# Designing a nanobody against FliS

The target is the flagellar biosynthesis protein FliS from Nocardioidaceae.

Target sequence: MYGNTSMSGRGARNAYVDNSVATASPERLLVMLCDRLVLDVQRGVAALRGGMPGEAHSQLVHAQEVVTHLRSTLRVEGWDGGPGLASLYDWLHAQLVQANIRKDAALAEGCLSLAQDLASTWREAALQAAAPTQ

Starting nanobody, numbered sequentially along its chain: QWQLVESGGGLVQAGGSLRLSCTASGFTFSDHSMAWYRQTAGNEREWVAFINSEDGTFYAKSVKGRFTISRDNAKNTVYLQMNSLKPEDTAVYYCATFYYDSEGTPTTHWGQGTPVTVSS

Co-folded model of the target and the binder:
């Protein structure tokens, strides 16, 4: 999933401030966060479809927190992907808020498809970070 | 009053092309990000493409290389050029934007949708 915005492995390292103190690399931590986001939204969709709005609230609020973290740690300047990605995170956050407020399963499914594409994109970028720069 | 009006949908054979348009009114279009979504017969809404106010674009993997989102701020219009269409692209296509209401809550504004049918 790409447009005119580059999501290379080097771009991934430039995109986020280094605030990791864990054993995982910054790229791996980013992938773990995106995988958690997908899981949160999957559970939120399932809860909405299953008529469990309290469970949906818990999962969708946690998803919002993950997006907020990704957005707040994003370095917007200094690489060509920053502004576009910032806008995309803002978009996803707004959709997650609305899906939860309206208990709208279809809107949440749209969030899931976007989150899945993001996770795949960052996983690809993380694999490129293990190779020579290009 | 904020309005998004989609047009350009229709019936097309597989391998063909369509260009969807979404014309906006009631807000400062050039300041807003825009997106296309689609909703299939299974009632699943899927994100398709996104464009920010500075022409940064993102695409779903299912449409990358076939679809192009663009905008013309002078015409308050966002476009989706759809090439190499497949039966799987059959859906109602919606454009969307969001804004913060007077209480600071993000609110998504949708168009009414334009149907696209791709026959084999």
């Amino acid at each position: 999933m790409y447009g005119n915005t580059s999501m290379s492995g080097r771009g991934a390292r430039n995109a986020y401030v280094d605030n990791s103190v864990a054993t995982a690399s910054p790229e791996r931590l980013l992938v773990m966060l995106c995988d958690r986001l997908v899981l949160d939204v999957q559970r939120g969709v399932a809860a909405l479809r299953g008529g469990m709005p309290g469970e949906a609230h818990s999962q969708l609020v946690h998803a919002q927190e993950v997006v907020t973290h990704l957005r707040s740690t994003l370095r917007v300047e200094g690489w060509d992907g920053g502004p576009g990605l910032a806008s995309l995170y803002d978009w996803l956050h707004a959709q997650l808020v609305q899906a939860n407020i309206r208990k709208d399963a279809a809107l949440a499914e749209g969030c899931l498809s976007l989150a899945q594409d993001l996770a795949s994109t960052w996983r690809e970028a993380a694999l490129q970070a293990a190779a020579p720069t290009q | 009053q904020w309005q998004l009006v989609e047009s350009g949908g229709g019936l097309v054979q597989a391998g063909g092309s369509l260009r969807l348009s979404c014309t906006a009114s009631g807000f400062t279009f050039s300041d807003h990000s825009m997106a296309w979504y689609r909703q299939t017969a299974g009632n699943e809404r899927e994100w398709v493409a996104f464009i920010n106010s500075e022409d940064g674009t993102f695409y779903a993997k299912s449409v990358k290389g076939r679809f192009t989102i663009s905008r013309d701020n002078a015409k308050n219009t966002v476009y989706l050029q759809m090439n190499s269409l497949k039966p799987e692209d059959t859906a109602v296509y919606y454009c969307a934007t969001f804004y913060y209401d007077s209480e600071g809550t993000p609110t998504t504004h949708w168009g009414q949708g334009t149907p696209v049918t791709v026959s084999s």

All structures and outcomes here are computed predictions, and none has been measured in an experiment.

## 1. Asn52 to Ser

Benchmarked against the starting design, the Asn52 to Ser variant ranks far higher for predicted binding. In CDR2, Asn52 rests against target Ser87 and hydrogen-bonds to it, whereas the shorter serine only grazes target Gly84 and Ser87. Binder Asp55 and Thr57 also lose hydrogen bonds to target Asn4, and binder Trp47 leaves target Met1.

Lost contacts do not explain a gain, but a smaller side chain may fit more easily this close to the target helix. This variant becomes the incumbent, the design on which subsequent replacements are made.

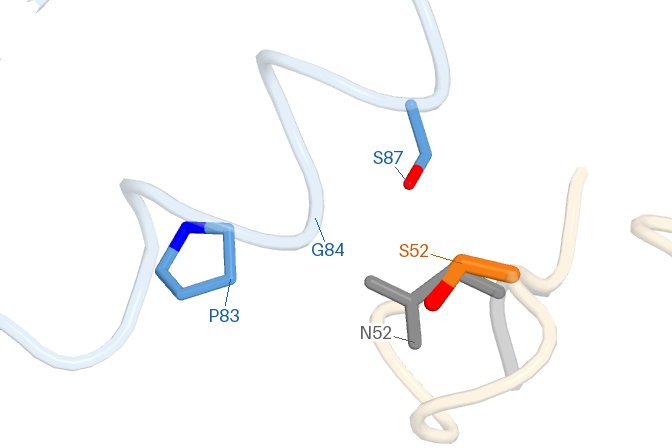
Asn52 to Ser, with the old side chain gray, the new one orange, and target Pro83, Gly84 and Ser87 blue. Each close-up shows one of several predicted models, with close polar atoms joined by dashes; the text counts only contacts that most of the models share.

## 2. Pro106 to Ile

Against the incumbent, the computed outcome of Pro106 to Ile is strongly negative for binding. This CDR3 proline lies against target Ala94 and Val97, and with isoleucine the nanobody cannot be placed reliably. Proline restricts its own backbone, so it may hold the loop in a shape that suits the helix. Pro106 stays.

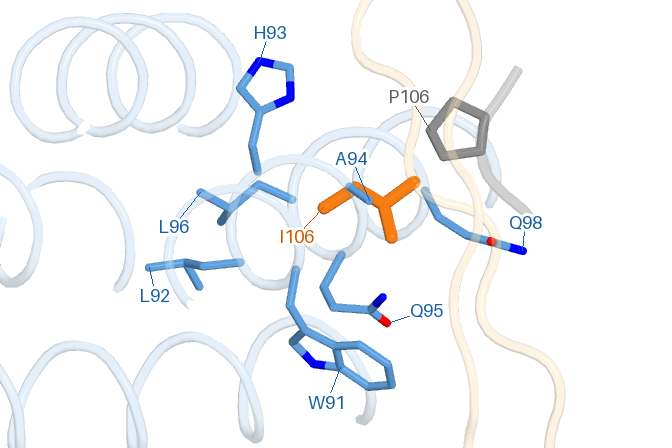
Pro106 to Ile, laid onto the earlier pose near target Trp91, Ala94 and Gln98.

## 3. Ser52 to Arg

Ser52 to Arg gives a much worse predicted binder. The light contact of this CDR2 serine with target Gly84 and Ser87 gives way to an uncertain binding arrangement. A long, charged side chain probably finds too little room here, and the incumbent keeps serine.

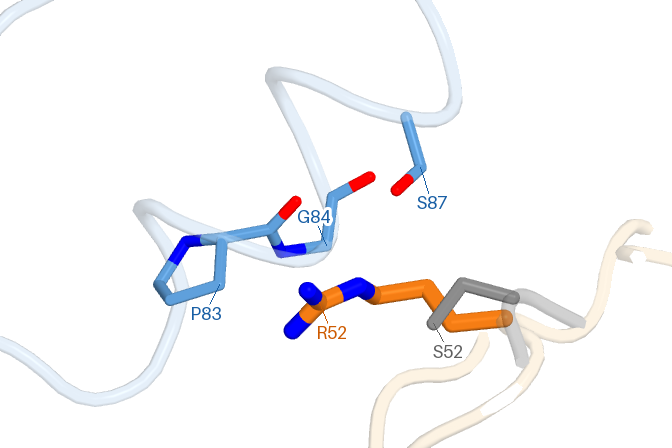
Ser52 to Arg, laid onto the earlier pose beside target Pro83, Gly84 and Ser87.

## 4. Phe58 to Ile

The predicted effect of Phe58 to Ile on binding is strongly negative. In CDR2, the phenylalanine ring covers a nonpolar patch formed by target Gly84, Leu85 and Leu88. The variant yields no trustworthy complex, perhaps because a shorter, branched side chain cannot span that patch. Phe58 is retained.

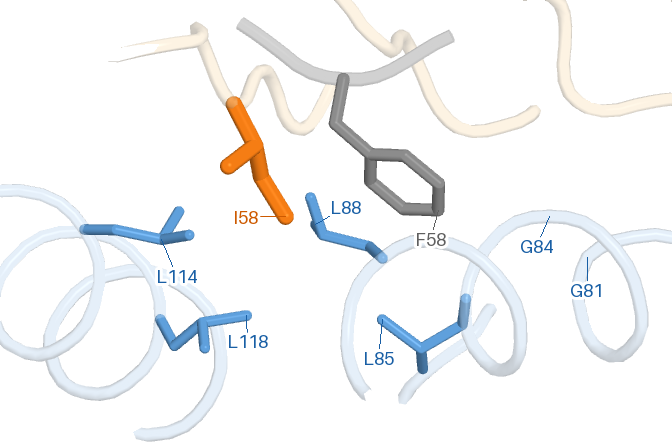
Phe58 to Ile among target Gly84, Leu85, Leu88, Leu114 and Leu118.

## 5. Phe58 to Leu

With Phe58 to Leu, the modelled interaction is severely undermined. Leucine branches farther from the backbone than isoleucine, yet it too leaves the docking unresolved. Both are hydrophobic, which suggests that target Gly84, Leu85 and Leu88 call for the size or flat face of the ring as well. The incumbent stands.

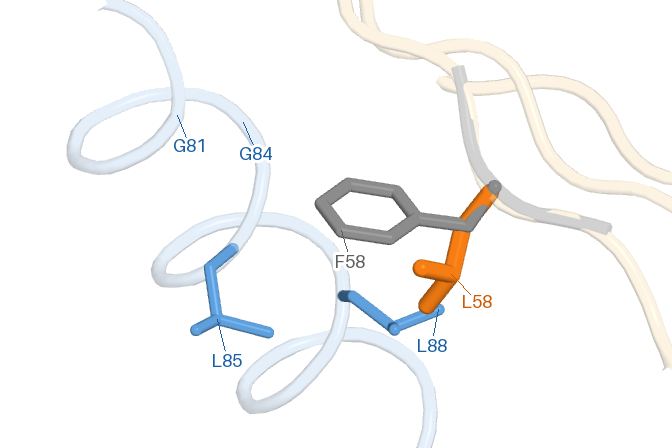
Phe58 to Leu, laid onto the earlier pose by target Gly84, Leu85 and Leu88.

## 6. Pro106 to Val

Benchmarked against the incumbent, the Pro106 to Val variant ranks far lower for predicted binding. Valine is close to proline in size and could in principle meet target Ala94 and Val97, but no dependable placement emerges. Together with the isoleucine result, this points toward the shape and rigidity of proline, which stays.

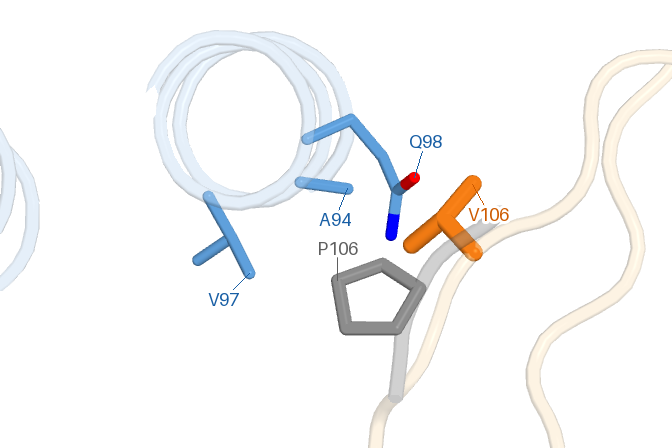
Pro106 to Val beside target Ala94, Val97 and Gln98.

## 7. Phe50 to Val

For Phe50 to Val, the computed outcome is strongly negative for binding. This CDR2 ring nestles against target Ser87, Leu88 and Trp91, while the valine variant has no reliable bound structure. Valine is probably too short to reach across the leucine and tryptophan, and the replacement is dropped.

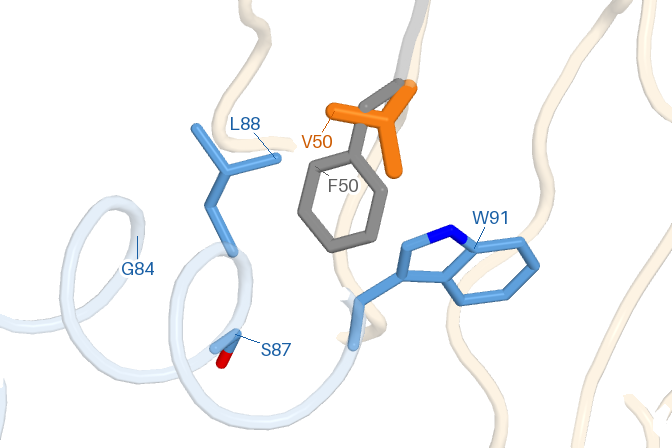
Phe50 to Val, laid onto the earlier pose facing target Ser87, Leu88 and Trp91.

## 8. Phe50 to His

Phe50 to His makes a much worse binder in the prediction. Histidine still meets target Ser87, Leu88 and Trp91, and adds a hydrogen bond to that serine. However, the nanobody shifts, and its Ser33, Tyr37 and Arg45 lose contact with target Trp91, Gly110 and Ala106, respectively.

A new hydrogen bond apparently cannot pay for putting a polar ring against hydrophobic neighbors. The position seems to need both bulk and nonpolar character, and Phe50 remains.

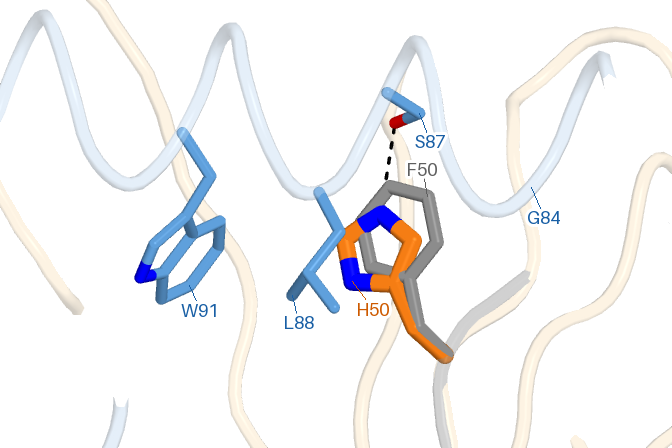
Phe50 to His near target Ser87, Leu88 and Trp91, with the old binder laid onto the new pose.

## 9. Ala96 to Phe

The expected effect of Ala96 to Phe on binding is strongly negative. At the base of CDR3, the alanine methyl group already touches target Trp91. Phenylalanine leaves the complex poorly defined, plausibly because its ring claims space that the tryptophan needs. The incumbent keeps Ala96.

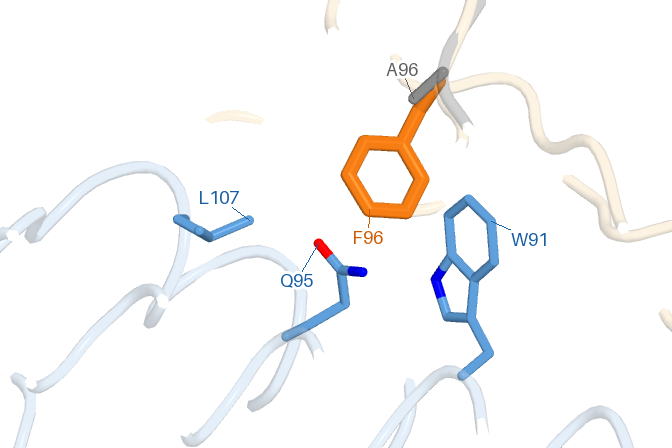
Ala96 to Phe, laid onto the earlier pose near target Trp91, Gln95 and Leu107.

## 10. Phe98 to Val

Due to Phe98 to Val, the predicted interaction is reinforced. In CDR3, phenylalanine contacts target Trp91 and Ala94, while valine reaches only the tryptophan. Binder Tyr37 also parts from target Gly110, and the backbone of binder Arg45 loses a hydrogen bond to target Glu109.

The contacts alone do not account for the gain, though valine may ease crowding around the tryptophan while keeping a nonpolar neighbor beside it. Val98 joins Ser52 in the incumbent.

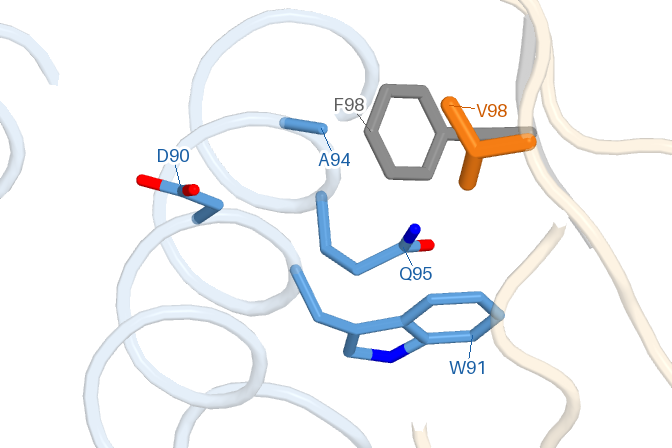
Phe98 to Val beside target Asp90, Trp91, Ala94 and Gln95.

## 11. Thr107 to Tyr

Benchmarked against the incumbent, the Thr107 to Tyr variant ranks about equally for predicted binding. The CDR3 threonine only brushes target Gln98. Tyrosine reaches target Arg102, and binder Tyr37 regains target Gly110. These added contacts may be too peripheral to matter, and Thr107 is kept.

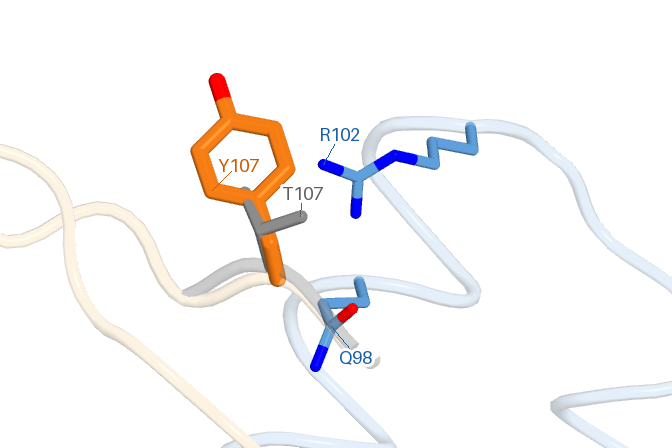
Thr107 to Tyr near target Gln98 and Arg102.

## 12. Ser52 to Thr

Computed against the incumbent, Ser52 to Thr is strongly negative for binding. Where serine skims target Gly84 and Ser87, threonine presses on the latter. The backbone of binder Pro106 gains a hydrogen bond to target Gln98, but binder Phe58 loses target Leu85.

Even an extra methyl group may disturb the seating of CDR2. Asparagine, arginine and threonine are all larger than serine and all fare far worse, consistent with a tight size limit. Ser52 stays.

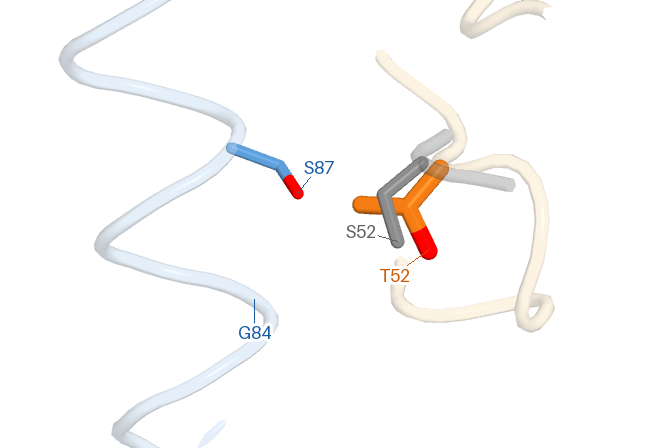
Ser52 to Thr beside target Gly84 and Ser87.

## 13. Gly56 to Leu

Gly56 to Leu yields a better predicted binder. This CDR2 glycine scarcely reaches target Gly84, whereas leucine lies against target Asn4 and Met7 in a loop and Gly84 and Leu85 in a helix. Binder Ser52 also settles against target Gly84. In the framework, Tyr37 trades its contacts with target Trp91 for a hydrogen bond to target Gln95, and Trp47 exchanges a backbone hydrogen bond to target Ser113 for packing against it.

The gain plausibly comes from covering a partly nonpolar surface that glycine leaves open, although the rearrangements may contribute. Leu56 is carried forward.

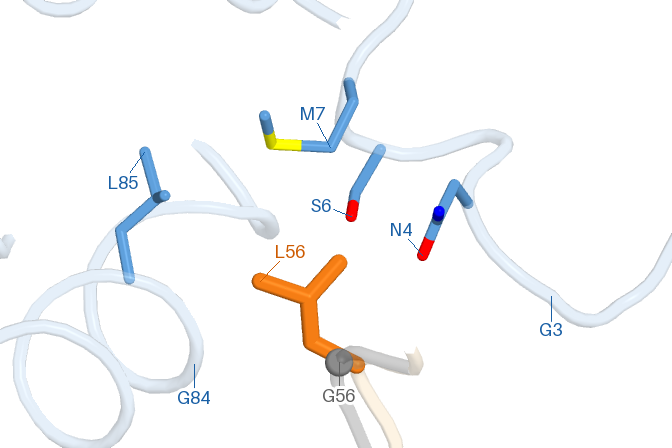
Gly56 to Leu among target Asn4, Met7, Gly84 and Leu85, with the old binder laid onto the new pose.

## 14. Ser33 to Pro

The predicted effect of Ser33 to Pro on binding is roughly neutral. Either residue at this CDR1 position touches target Trp91, and binder Ser53 now hydrogen-bonds to target Ser87 through its backbone instead of its side chain. The two compact residues seem to serve similarly, and Ser33 remains.

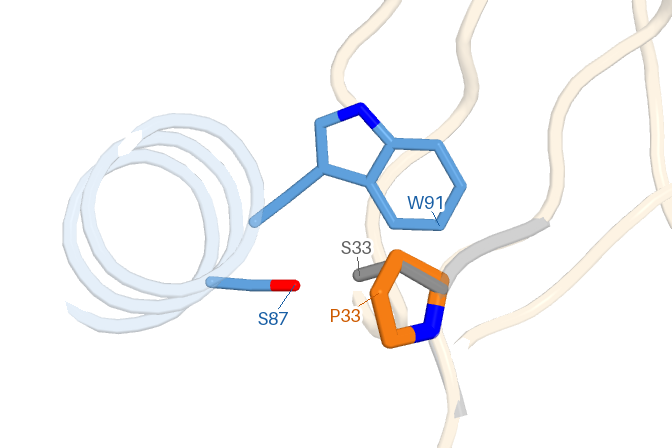
Ser33 to Pro near target Ser87 and Trp91.

## 15. Glu103 to Ser

With Glu103 to Ser, the modelled interaction is essentially undisturbed. Neither side chain at this CDR3 position makes lasting contact with the target, which probably explains why removing the charge matters little. Binder Leu56 and Thr57 lose contacts with target Asn4 at no evident cost. The incumbent keeps Glu103.

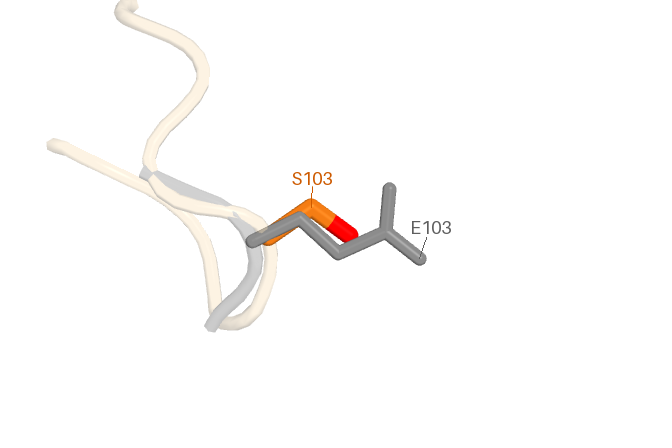
Glu103 to Ser, with no target residue close enough to be drawn.

## 16. Leu56 to His

Benchmarked against the incumbent, the Leu56 to His variant ranks about equally for predicted binding. Histidine keeps target Gly84 but exchanges target Asn4, Met7 and Leu85 for Pro83 as the nanobody shifts. Binder Tyr37 leaves target Gln95 and returns to Trp91 and Gly110, while binder Glu44 loses its salt bridge with target Arg49 and its contact with target Ala106. Gains and losses appear to balance, and Leu56 is retained.

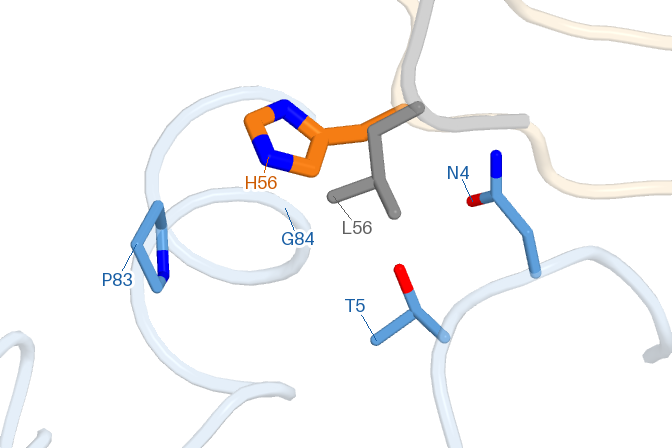
Leu56 to His near target Asn4, Pro83 and Gly84, with the old binder laid onto the new pose.

## The final design and what FliS wants

The best design combines Asn52 to Ser, Phe98 to Val and Gly56 to Leu. It ranks far above the start for predicted binding, and its interface is modelled with confidence.

Final sequence: QWQLVESGGGLVQAGGSLRLSCTASGFTFSDHSMAWYRQTAGNEREWVAFISSEDLTFYAKSVKGRFTISRDNAKNTVYLQMNSLKPEDTAVYYCATVYYDSEGTPTTHWGQGTPVTVSS

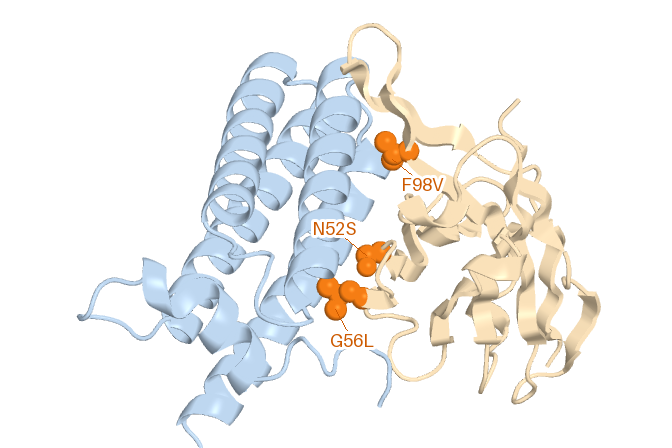
The whole final complex, with the target pale blue, the binder pale orange and the side chains that differ from the start as orange spheres.

The predictions favor a close, largely nonpolar fit around target Leu88 and Trp91. Binder Phe50 touches both, and binder Phe58 ends up against target Leu88, Leu114, Asp117 and Leu118. Both positions do best with a hydrophobic aromatic ring. The tryptophan's other binder neighbors are compact: Ser33 (or proline), Ala35, Ala96 and Val98. Beside target Gly84, the favored pairing is a small serine at binder position 52 and a larger residue, leucine or histidine, at 56. Proline is preferred at 106, against target Ala94, Val97 and Gln98.

Polar contacts surround this core, including salt bridges from binder Glu44 and Lys64 to target Arg49 and Asp117, respectively, though no variant isolates their worth. The replacements at binder positions 103 and 107 make little difference. The predictions argue against adding bulk at 52 or 96, putting smaller aliphatic residues at 50 or 58, introducing a polar ring at 50, or exchanging Pro106 for a branched side chain.